# A minibinder against a Ktedonobacteraceae ferredoxin

The starting design has two helices joined by a loop, and it lies against a largely helical surface of its target, a ferredoxin from Ktedonobacteraceae.

Target: MAESSSPLTGQVQDTIRDCLRCHTACMESAVIAKQKQAAHGNVMLDCSELALVTAHMLLRDSPLAGYACQACSSACAHCADVASRIGDTDCANACRACENACTQLVKMVPF

Starting binder: DEEVAQAAVAAYIEFIRQLQEEIDERRDENDEAFSPEERRQILADNSEFGQAVLAAFREWLRN

Modelled complex:
Amino acid sequence: MAESSSPLTGQVQDTIRDCLRCHTACMESAVIAKQKQAAHGNVMLDCSELALVTAHMLLRDSPLAGYACQACSSACAHCADVASRIGDTDCANACRACENACTQLVKMVPF
Amino acid sequence: DEEVAQAAVAAYIEFIRQLQEEIDERRDENDEAFSPEERRQILADNSEFGQAVLAAFREWLRN
């Protein structure tokens, strides 16, 4: 991860925000899935947990955050597709934003 | 209890939304990042509150 005085700092903060939005949107979707006994609840929970872990690692300036971003980006892409199919536009948008933010951050980090 | 779990989840989500708004405000107005001290405080607040809620939420979804 780049130092706090670099252009990377802005991307890190944006990624934290987007991961937190994805985290809460996926939690809300999982609540609805549980109430309707819909199968997508576990996928939404998994994405929610990955997003939060990613946000926490970024907040800690963890040298391991790149691995979390890779996993989170893939999970968010899947969850955005699921959310779109069930008509949960807010969750789909949050997941797409998180996917994009994580992907951009991974491009900036040596791996 | 389902009502208690749902209320806790809602309160947690609102807490996170307020943090998201603060991040947006800083980016929009001053293009400022959080300082290292601010990031440590955010992490501490989220870890303490969030761990309990997420554990209960996970258990509730399993039932």
């Amino acid at each position: 991860m780049a130092e706090s005085s670099s252009p990377l700092t802005g991307q890190v903060q944006d990624t934290i925000r987007d991961c937190l939005r994805c985290h809460t949107a996926c939690m809300e979707s999982a609540v609805i899935a549980k109430q309707k006994q819909a199968a997508h609840g576990n996928v939404m929970l998994d994405c929610s947990e990955l997003a939060l872990v990613t946000a926490h690692m970024l907040l800690r300036d963890s040298p391991l955050a790149g691995y979390a971003c890779q996993a989170c980006s893939s999970a968010c892409a899947h969850c955005a597709d699921v959310a779109s199919r069930i008509g949960d536009t807010d969750c789909a948008n949050a997941c797409r934003a998180c996917e994009n933010a994580c992907t951009q951050l991974v491009k900036m980090v040596p791996f | 209890d389902e009502e208690v779990a749902q209320a806790a989840v809602a309160a947690y989500i609102e807490f996170i939304r307020q943090l998201q708004e603060e991040i947006d405000e800083r980016r929009d107005e001053n293009d400022e990042a959080f300082s290292p001290e601010e990031r440590r405080q955010i992490l501490a607040d989220n870890s303490e509150f969030g761990q309990a809620v997420l554990a209960a939420f996970r258990e509730w979804l399993r039932n």

Binder helix 1 runs along the target from Gln13 to Glu28, while helix 2 reaches from target Asp61 across Leu45 to Lys34. All structures and binding effects here come from prediction, not measurement. Each mutant is compared with the template, the best design so far, and edited residues always belong to the binder.

## Helix 1, the loop and the C-terminal end

Should Tyr12 to Phe with Ala33 to Tyr be avoided?

Prediction: Yes, binding drops, though the mutant's pose is too uncertain to interpret. In the template, Tyr12 of helix 1 hydrogen-bonds to target His23 and rests against Met27. Phe lacks the hydroxyl, while Tyr33 adds bulk where the loop only grazed the target. Either could matter.

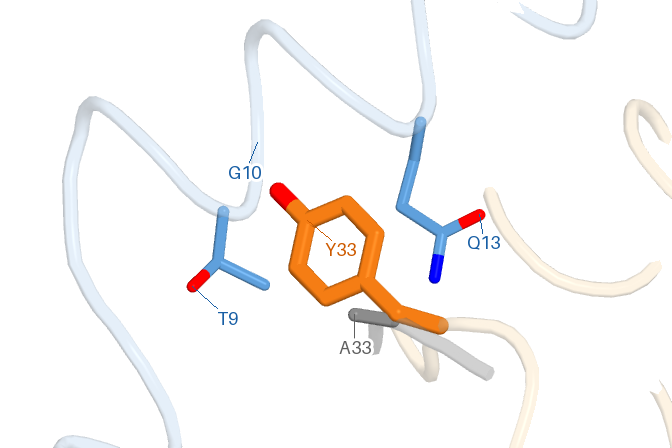
Ala33 to Tyr near target Thr9, Gly10 and Gln13, with the old side chain gray, the new one orange and target residues blue. These views use one predicted model apiece and draw its polar contacts as dashes; the discussion ignores those that don't recur across predictions.

How is the favourability of binding affected by Arg58 to His with Leu61 to Val?

Prediction: It is about unchanged. In helix 2, His58 trades a salt bridge to target Glu49 for packing against Glu49 and Leu45, and the shorter Val61 largely withdraws from target Ala30, Lys34 and Leu45. A new hydrogen bond from binder Asn46 to target His56 may help compensate.

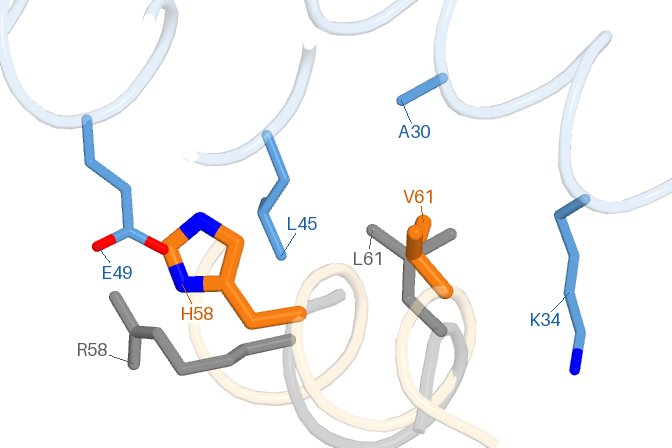
Leu61 to Val and Arg58 to His beside target Ala30, Lys34, Leu45 and Glu49.

In short, what is the expected effect of Gln20 to Ala with Asn63 to Ser?

Prediction: Binding is greatly enhanced, and this mutant becomes the template. Ala20 in helix 1 still touches target Leu20 but gives up Gln's backbone hydrogen bond there and its contact with Arg21. Terminal Ser63 keeps a backbone hydrogen bond to target Lys34. Alanine favours helices and may fit more easily, but the contacts do not clearly explain the gain.

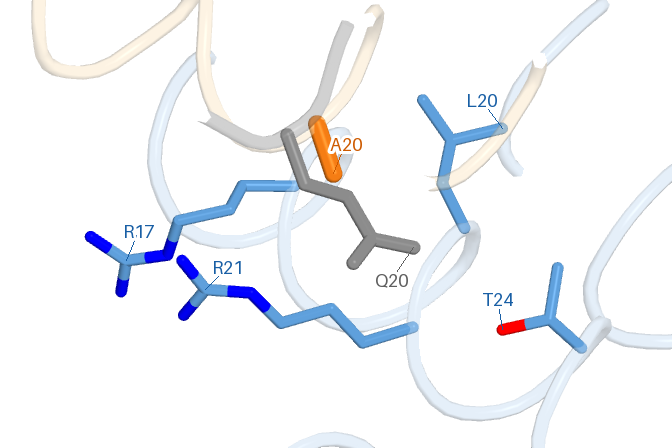
Gln20 to Ala near target Arg17, Leu20, Arg21 and Thr24.

## The face of helix 2

How does the mutant with Arg39 to Gln and Phe57 to His fare against the template?

Prediction: It fares far worse. Gln39 loses the salt bridge to target Asp61 and a hydrogen bond to Leu59's backbone. His57 hydrogen-bonds to the backbone of target Met27 but leaves Val31 and Leu45, a greasy patch that probably suits Phe better.

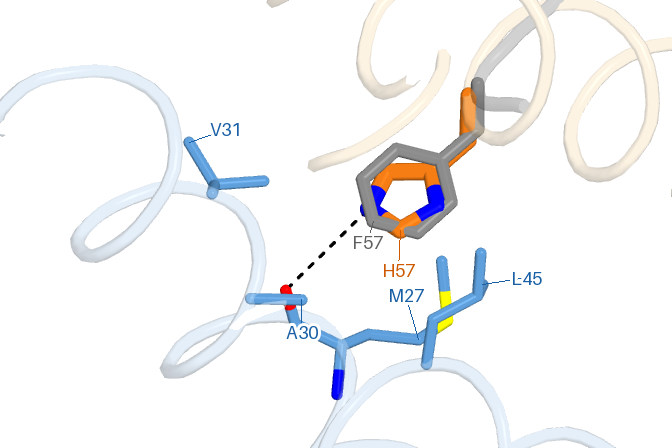
Phe57 to His among target Met27, Ala30, Val31 and Leu45.

Is the interaction likely to be reinforced by Ile42 to Val with Phe57 to Trp?

Prediction: No, it is likely undermined. Val42 makes firmer contact with target Leu59, but Trp57 retains only Met27 and Leu45. Both replacements for Phe57 lose target Val31, suggesting that ring shape matters.

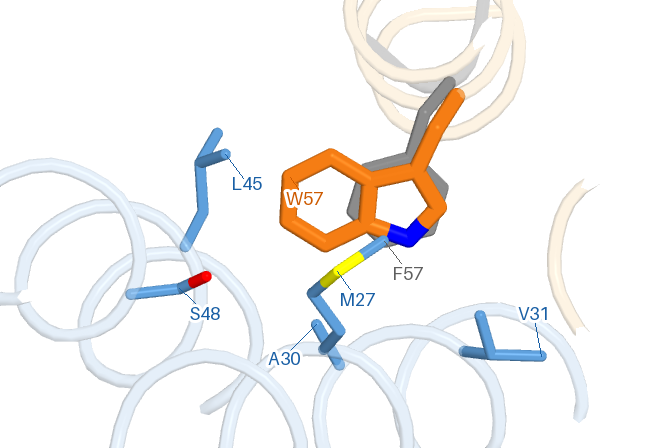
Phe57 to Trp among target Met27, Ala30, Val31, Leu45 and Ser48.

After Leu43 to Met and Leu61 to Lys, does the binder attach better?

Prediction: No, it attaches much less well. Met43 keeps Leu's contacts with target His56, Leu59 and Arg60. Lys61 holds on to target Leu45 but loses Ala30 and Lys34. Since Val61 also lost packing without an overall penalty, positive charge near target Lys34 may be the greater problem.

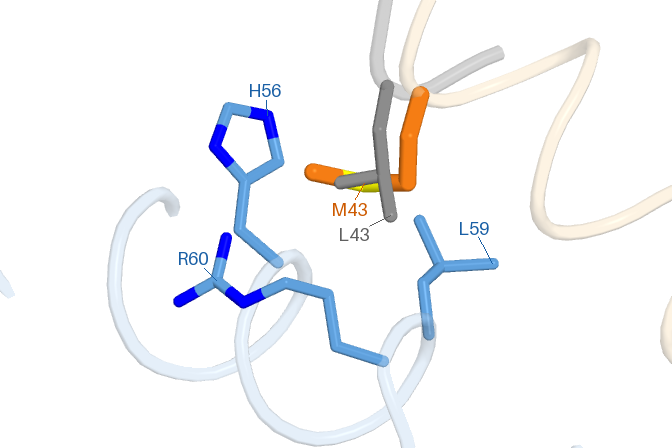
Leu43 to Met beside target His56, Leu59 and Arg60.

Should Leu19 to Tyr with Leu43 to Arg be avoided?

Prediction: Yes, binding drops sharply. In helix 1, Tyr19 only grazes target Leu20, which Leu19 nestled against. Arg43 gains a hydrogen bond to the backbone of target Leu59, but loses His56 and brings a probably unwelcome positive charge beside Arg60.

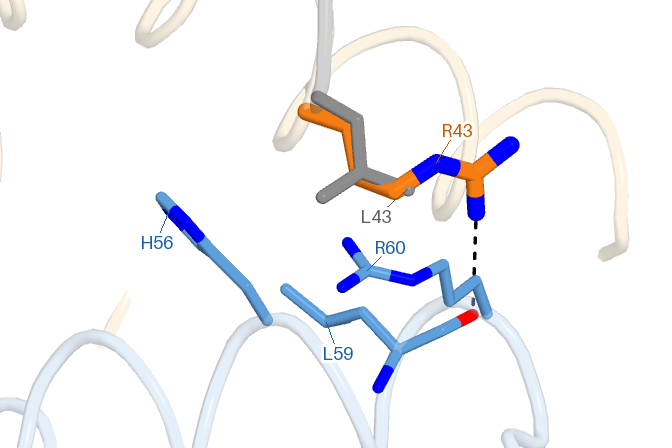
Leu43 to Arg beside target His56, Leu59 and Arg60.

## The chain's flexible parts and the middle of helix 1

How is the favourability of binding affected by Asp31 to Gly with Ser63 to Gln?

Prediction: It goes up, and both edits join the template. Asp31 lay against target Thr9 and Gly10, whereas Gly31 merely brushes that area. Gln63 loses the backbone hydrogen bond to target Lys34. These thinner contacts do not explain the gain, though glycine may let the loop turn more comfortably.

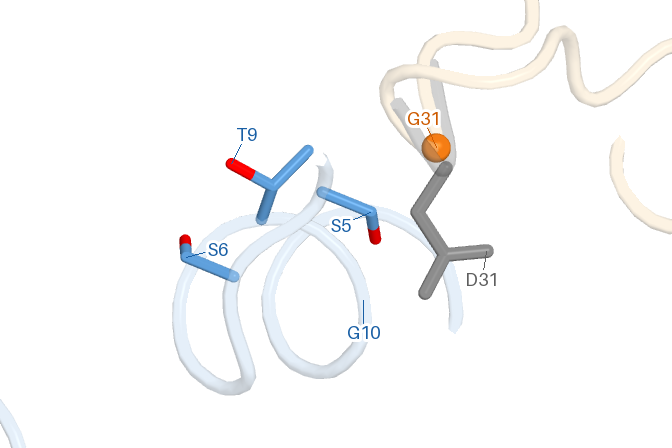
Asp31 to Gly near target Ser5, Ser6, Thr9 and Gly10.

Briefly, what is the expected effect of Ile16 to Thr with Arg17 to Lys?

Prediction: Binding is enhanced, and this mutant becomes the template. Thr16 still sits against target Leu20 and Thr24, while Lys17 keeps the Thr24 contact and the salt bridge to Glu28. Binder Leu54 newly reaches target His23, hinting at a small adjustment in fit that cannot be credited to either edit alone.

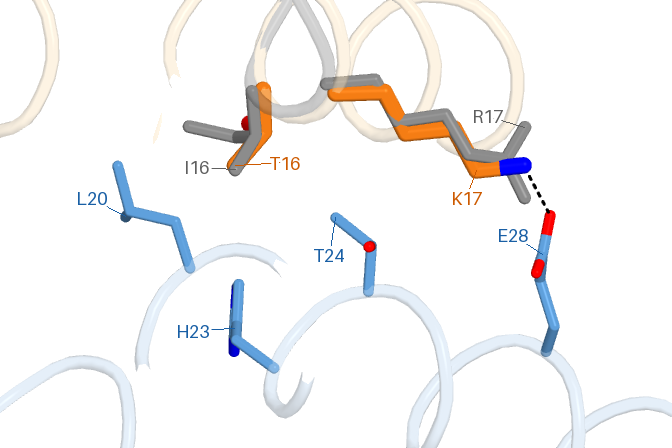
Ile16 to Thr and Arg17 to Lys beside target Leu20, His23, Thr24 and Glu28.

## Helix 2 and the connecting loop

How does the mutant with Asn46 to Glu and Trp60 to Tyr compare with the template?

Prediction: It fares about equally, so the template stays. Glu46 lies against target His56 as Asn did. Tyr60 still touches target Lys34 but loses Val31 and the backbone hydrogen bond to Lys34, suggesting some tolerance at this end of helix 2.

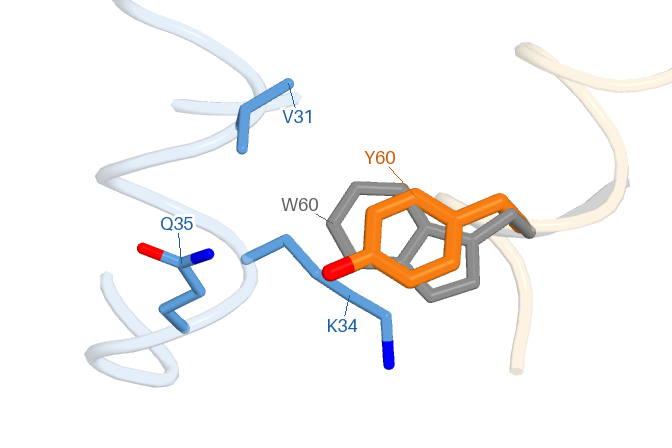
Trp60 to Tyr near target Val31, Lys34 and Gln35.

Is the interaction likely to be reinforced by Phe34 to Leu with Leu43 to Phe?

Prediction: No, it is likely undermined severely. In the loop, Leu34 swaps a faint contact with target Leu59 for packing and a backbone hydrogen bond at Gln13. Phe43 keeps Leu's partners, but binder Ile23 loses target Ile16 and Arg17. The bulkier ring may be shifting the binder.

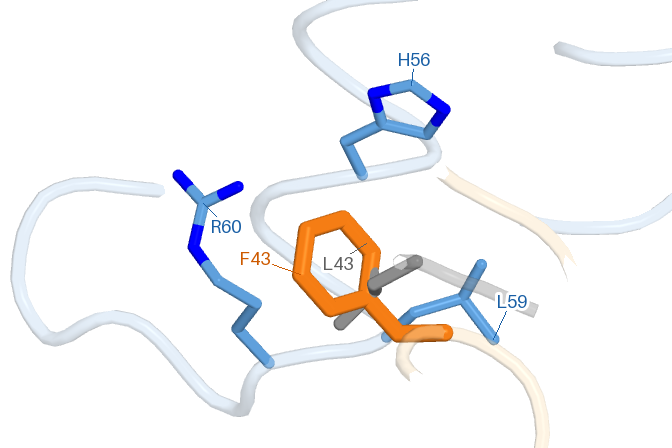
Leu43 to Phe beside target His56, Leu59 and Arg60.

After Glu32 to Asp and Phe34 to Leu, does the binder attach better?

Prediction: No, it attaches less well. Asp32 leaves target Thr9, and both new residues form backbone hydrogen bonds to target Gln13. Binder Arg27 and Ala33 lose their hold on that glutamine, so the loop seems to exchange contacts without benefit.

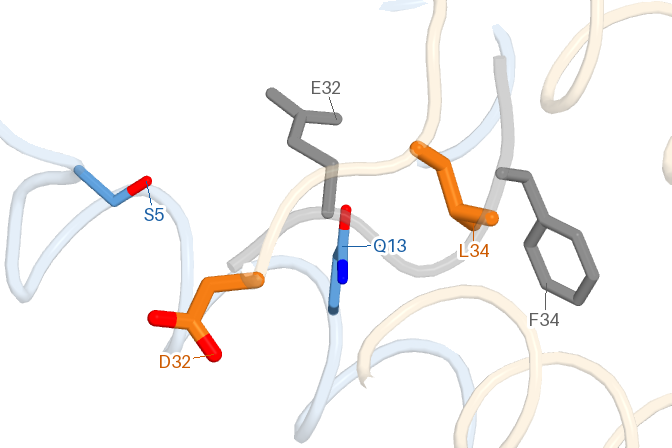
Glu32 to Asp and Phe34 to Leu near target Ser5 and Gln13, with the old binder laid onto the new pose.

Should Glu29 to Gln with Leu43 to Met be avoided?

Prediction: Yes, binding drops. Gln29 in the loop loses a marginal contact with target Ser5, and Met43 again keeps Leu's partners. The contacts say little about why; methionine's flexibility or the lost negative charge could contribute.

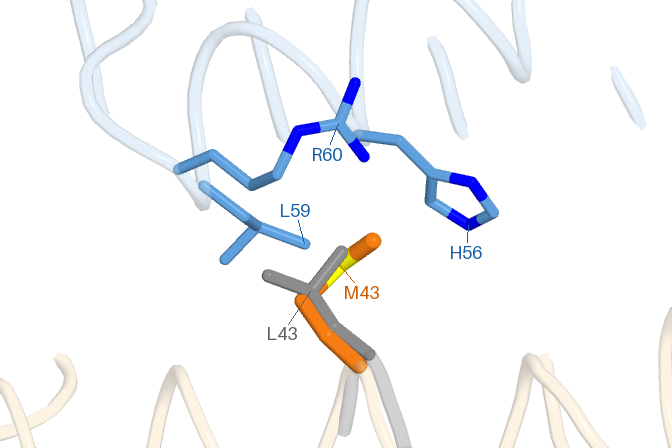
Leu43 to Met next to target His56, Leu59 and Arg60.

## Side chains along both helices

How is the favourability of binding affected by Thr16 to Val with Ile42 to Val?

Prediction: It goes down steeply. Val16 touches target Leu20 and Thr24 as Thr did, and position 42 still only grazes target Leu59. Elsewhere, binder Ala33, Asn46 and Leu54 lose target Gln13, His56 and His23, respectively. Thr's hydroxyl, absent from both Ile and Val, may help, but Val42 also appeared in an earlier losing mutant.

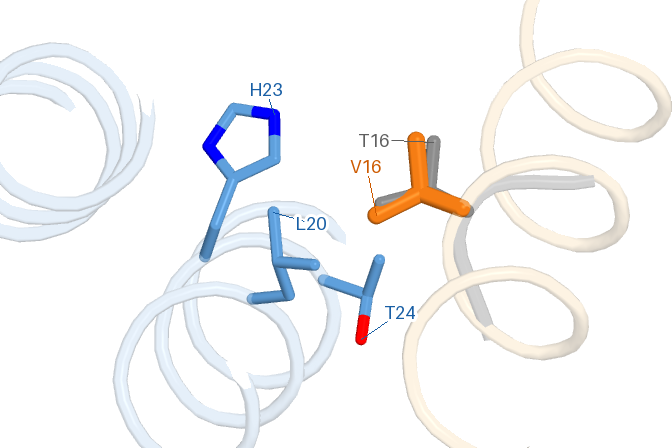
Thr16 to Val beside target Leu20, His23 and Thr24.

What is the expected effect of Asn46 to Gln with Arg58 to Asp?

Prediction: Binding is diminished. Gln46 adds a hydrogen bond to target His56, but Asp58 loses target Leu45 and replaces the Glu49 salt bridge with neighbouring negative charges. Since His58 was tolerated, repulsion seems a likelier cause than the missing bridge.

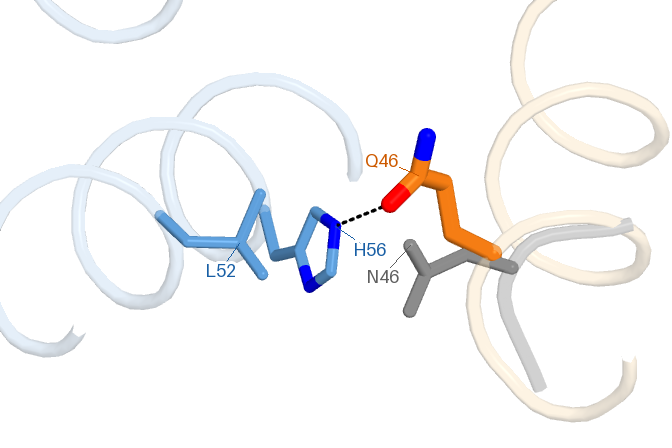
Asn46 to Gln near target Leu52 and His56.

How does the mutant with Tyr12 to Glu and Lys17 to Arg fare against the template?

Prediction: It fares far worse. Glu12 still hydrogen-bonds to target His23 but no longer covers Met27. Arg17 keeps the salt bridge to target Glu28 while losing Thr24. Both mutants replacing Tyr12 lose, suggesting that its ring and hydroxyl may each matter.

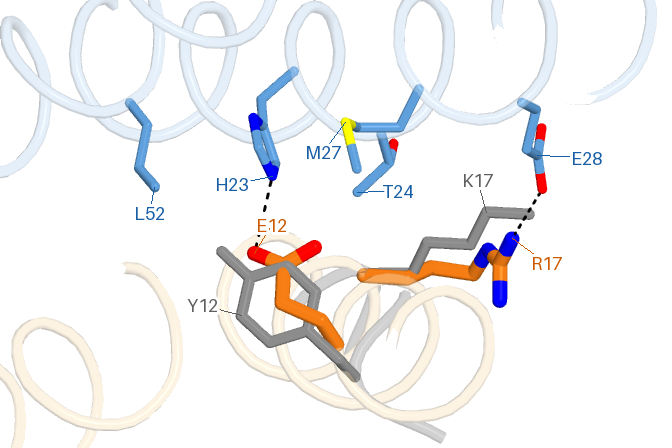
Tyr12 to Glu and Lys17 to Arg among target His23, Thr24, Met27, Glu28 and Leu52.

## The whole interface

The best design carries Ile16 to Thr, Arg17 to Lys, Gln20 to Ala, Asp31 to Gly and Asn63 to Gln. It is predicted to bind far better than the start, with a confidently modelled interface in which Gln63 regains the backbone hydrogen bond to target Lys34.

Final binder: DEEVAQAAVAAYIEFTKQLAEEIDERRDENGEAFSPEERRQILADNSEFGQAVLAAFREWLRQ

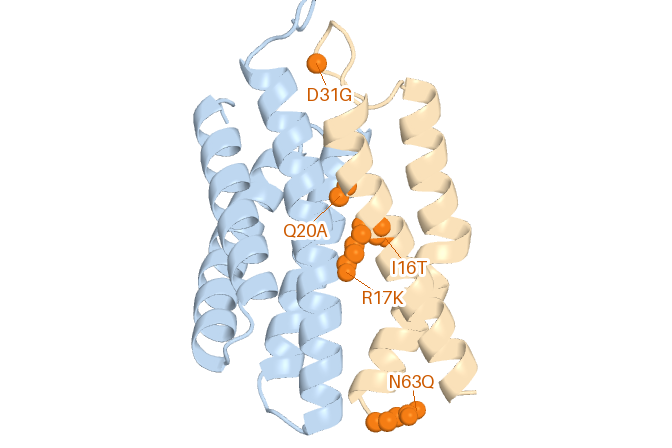
The final complex, with the target pale blue, the binder pale orange and side chains that differ from the start as orange spheres.

Although every edit was tested with a partner, the predictions favor a consistent pattern. Binder Tyr12 covers target His23 and Met27, Phe57 fits Met27, Val31 and Leu45, and Leu43 sits against His56, Leu59 and Arg60. Around target Leu20 and Thr24, they favor binder Leu19 with compact Thr16 and Ala20, and in the loop, Gly31. Binder Lys17, Arg39 and Arg58 complement target Glu28, Asp61 and Glu49, while binder Asp24 pairs with target Arg17 and Arg21.

Binder positions 46 and 60 appear more forgiving. The predictions argue against replacing binder Tyr12, Leu43 or Phe57, against positive charge at 43 or 61, and against negative charge at 58.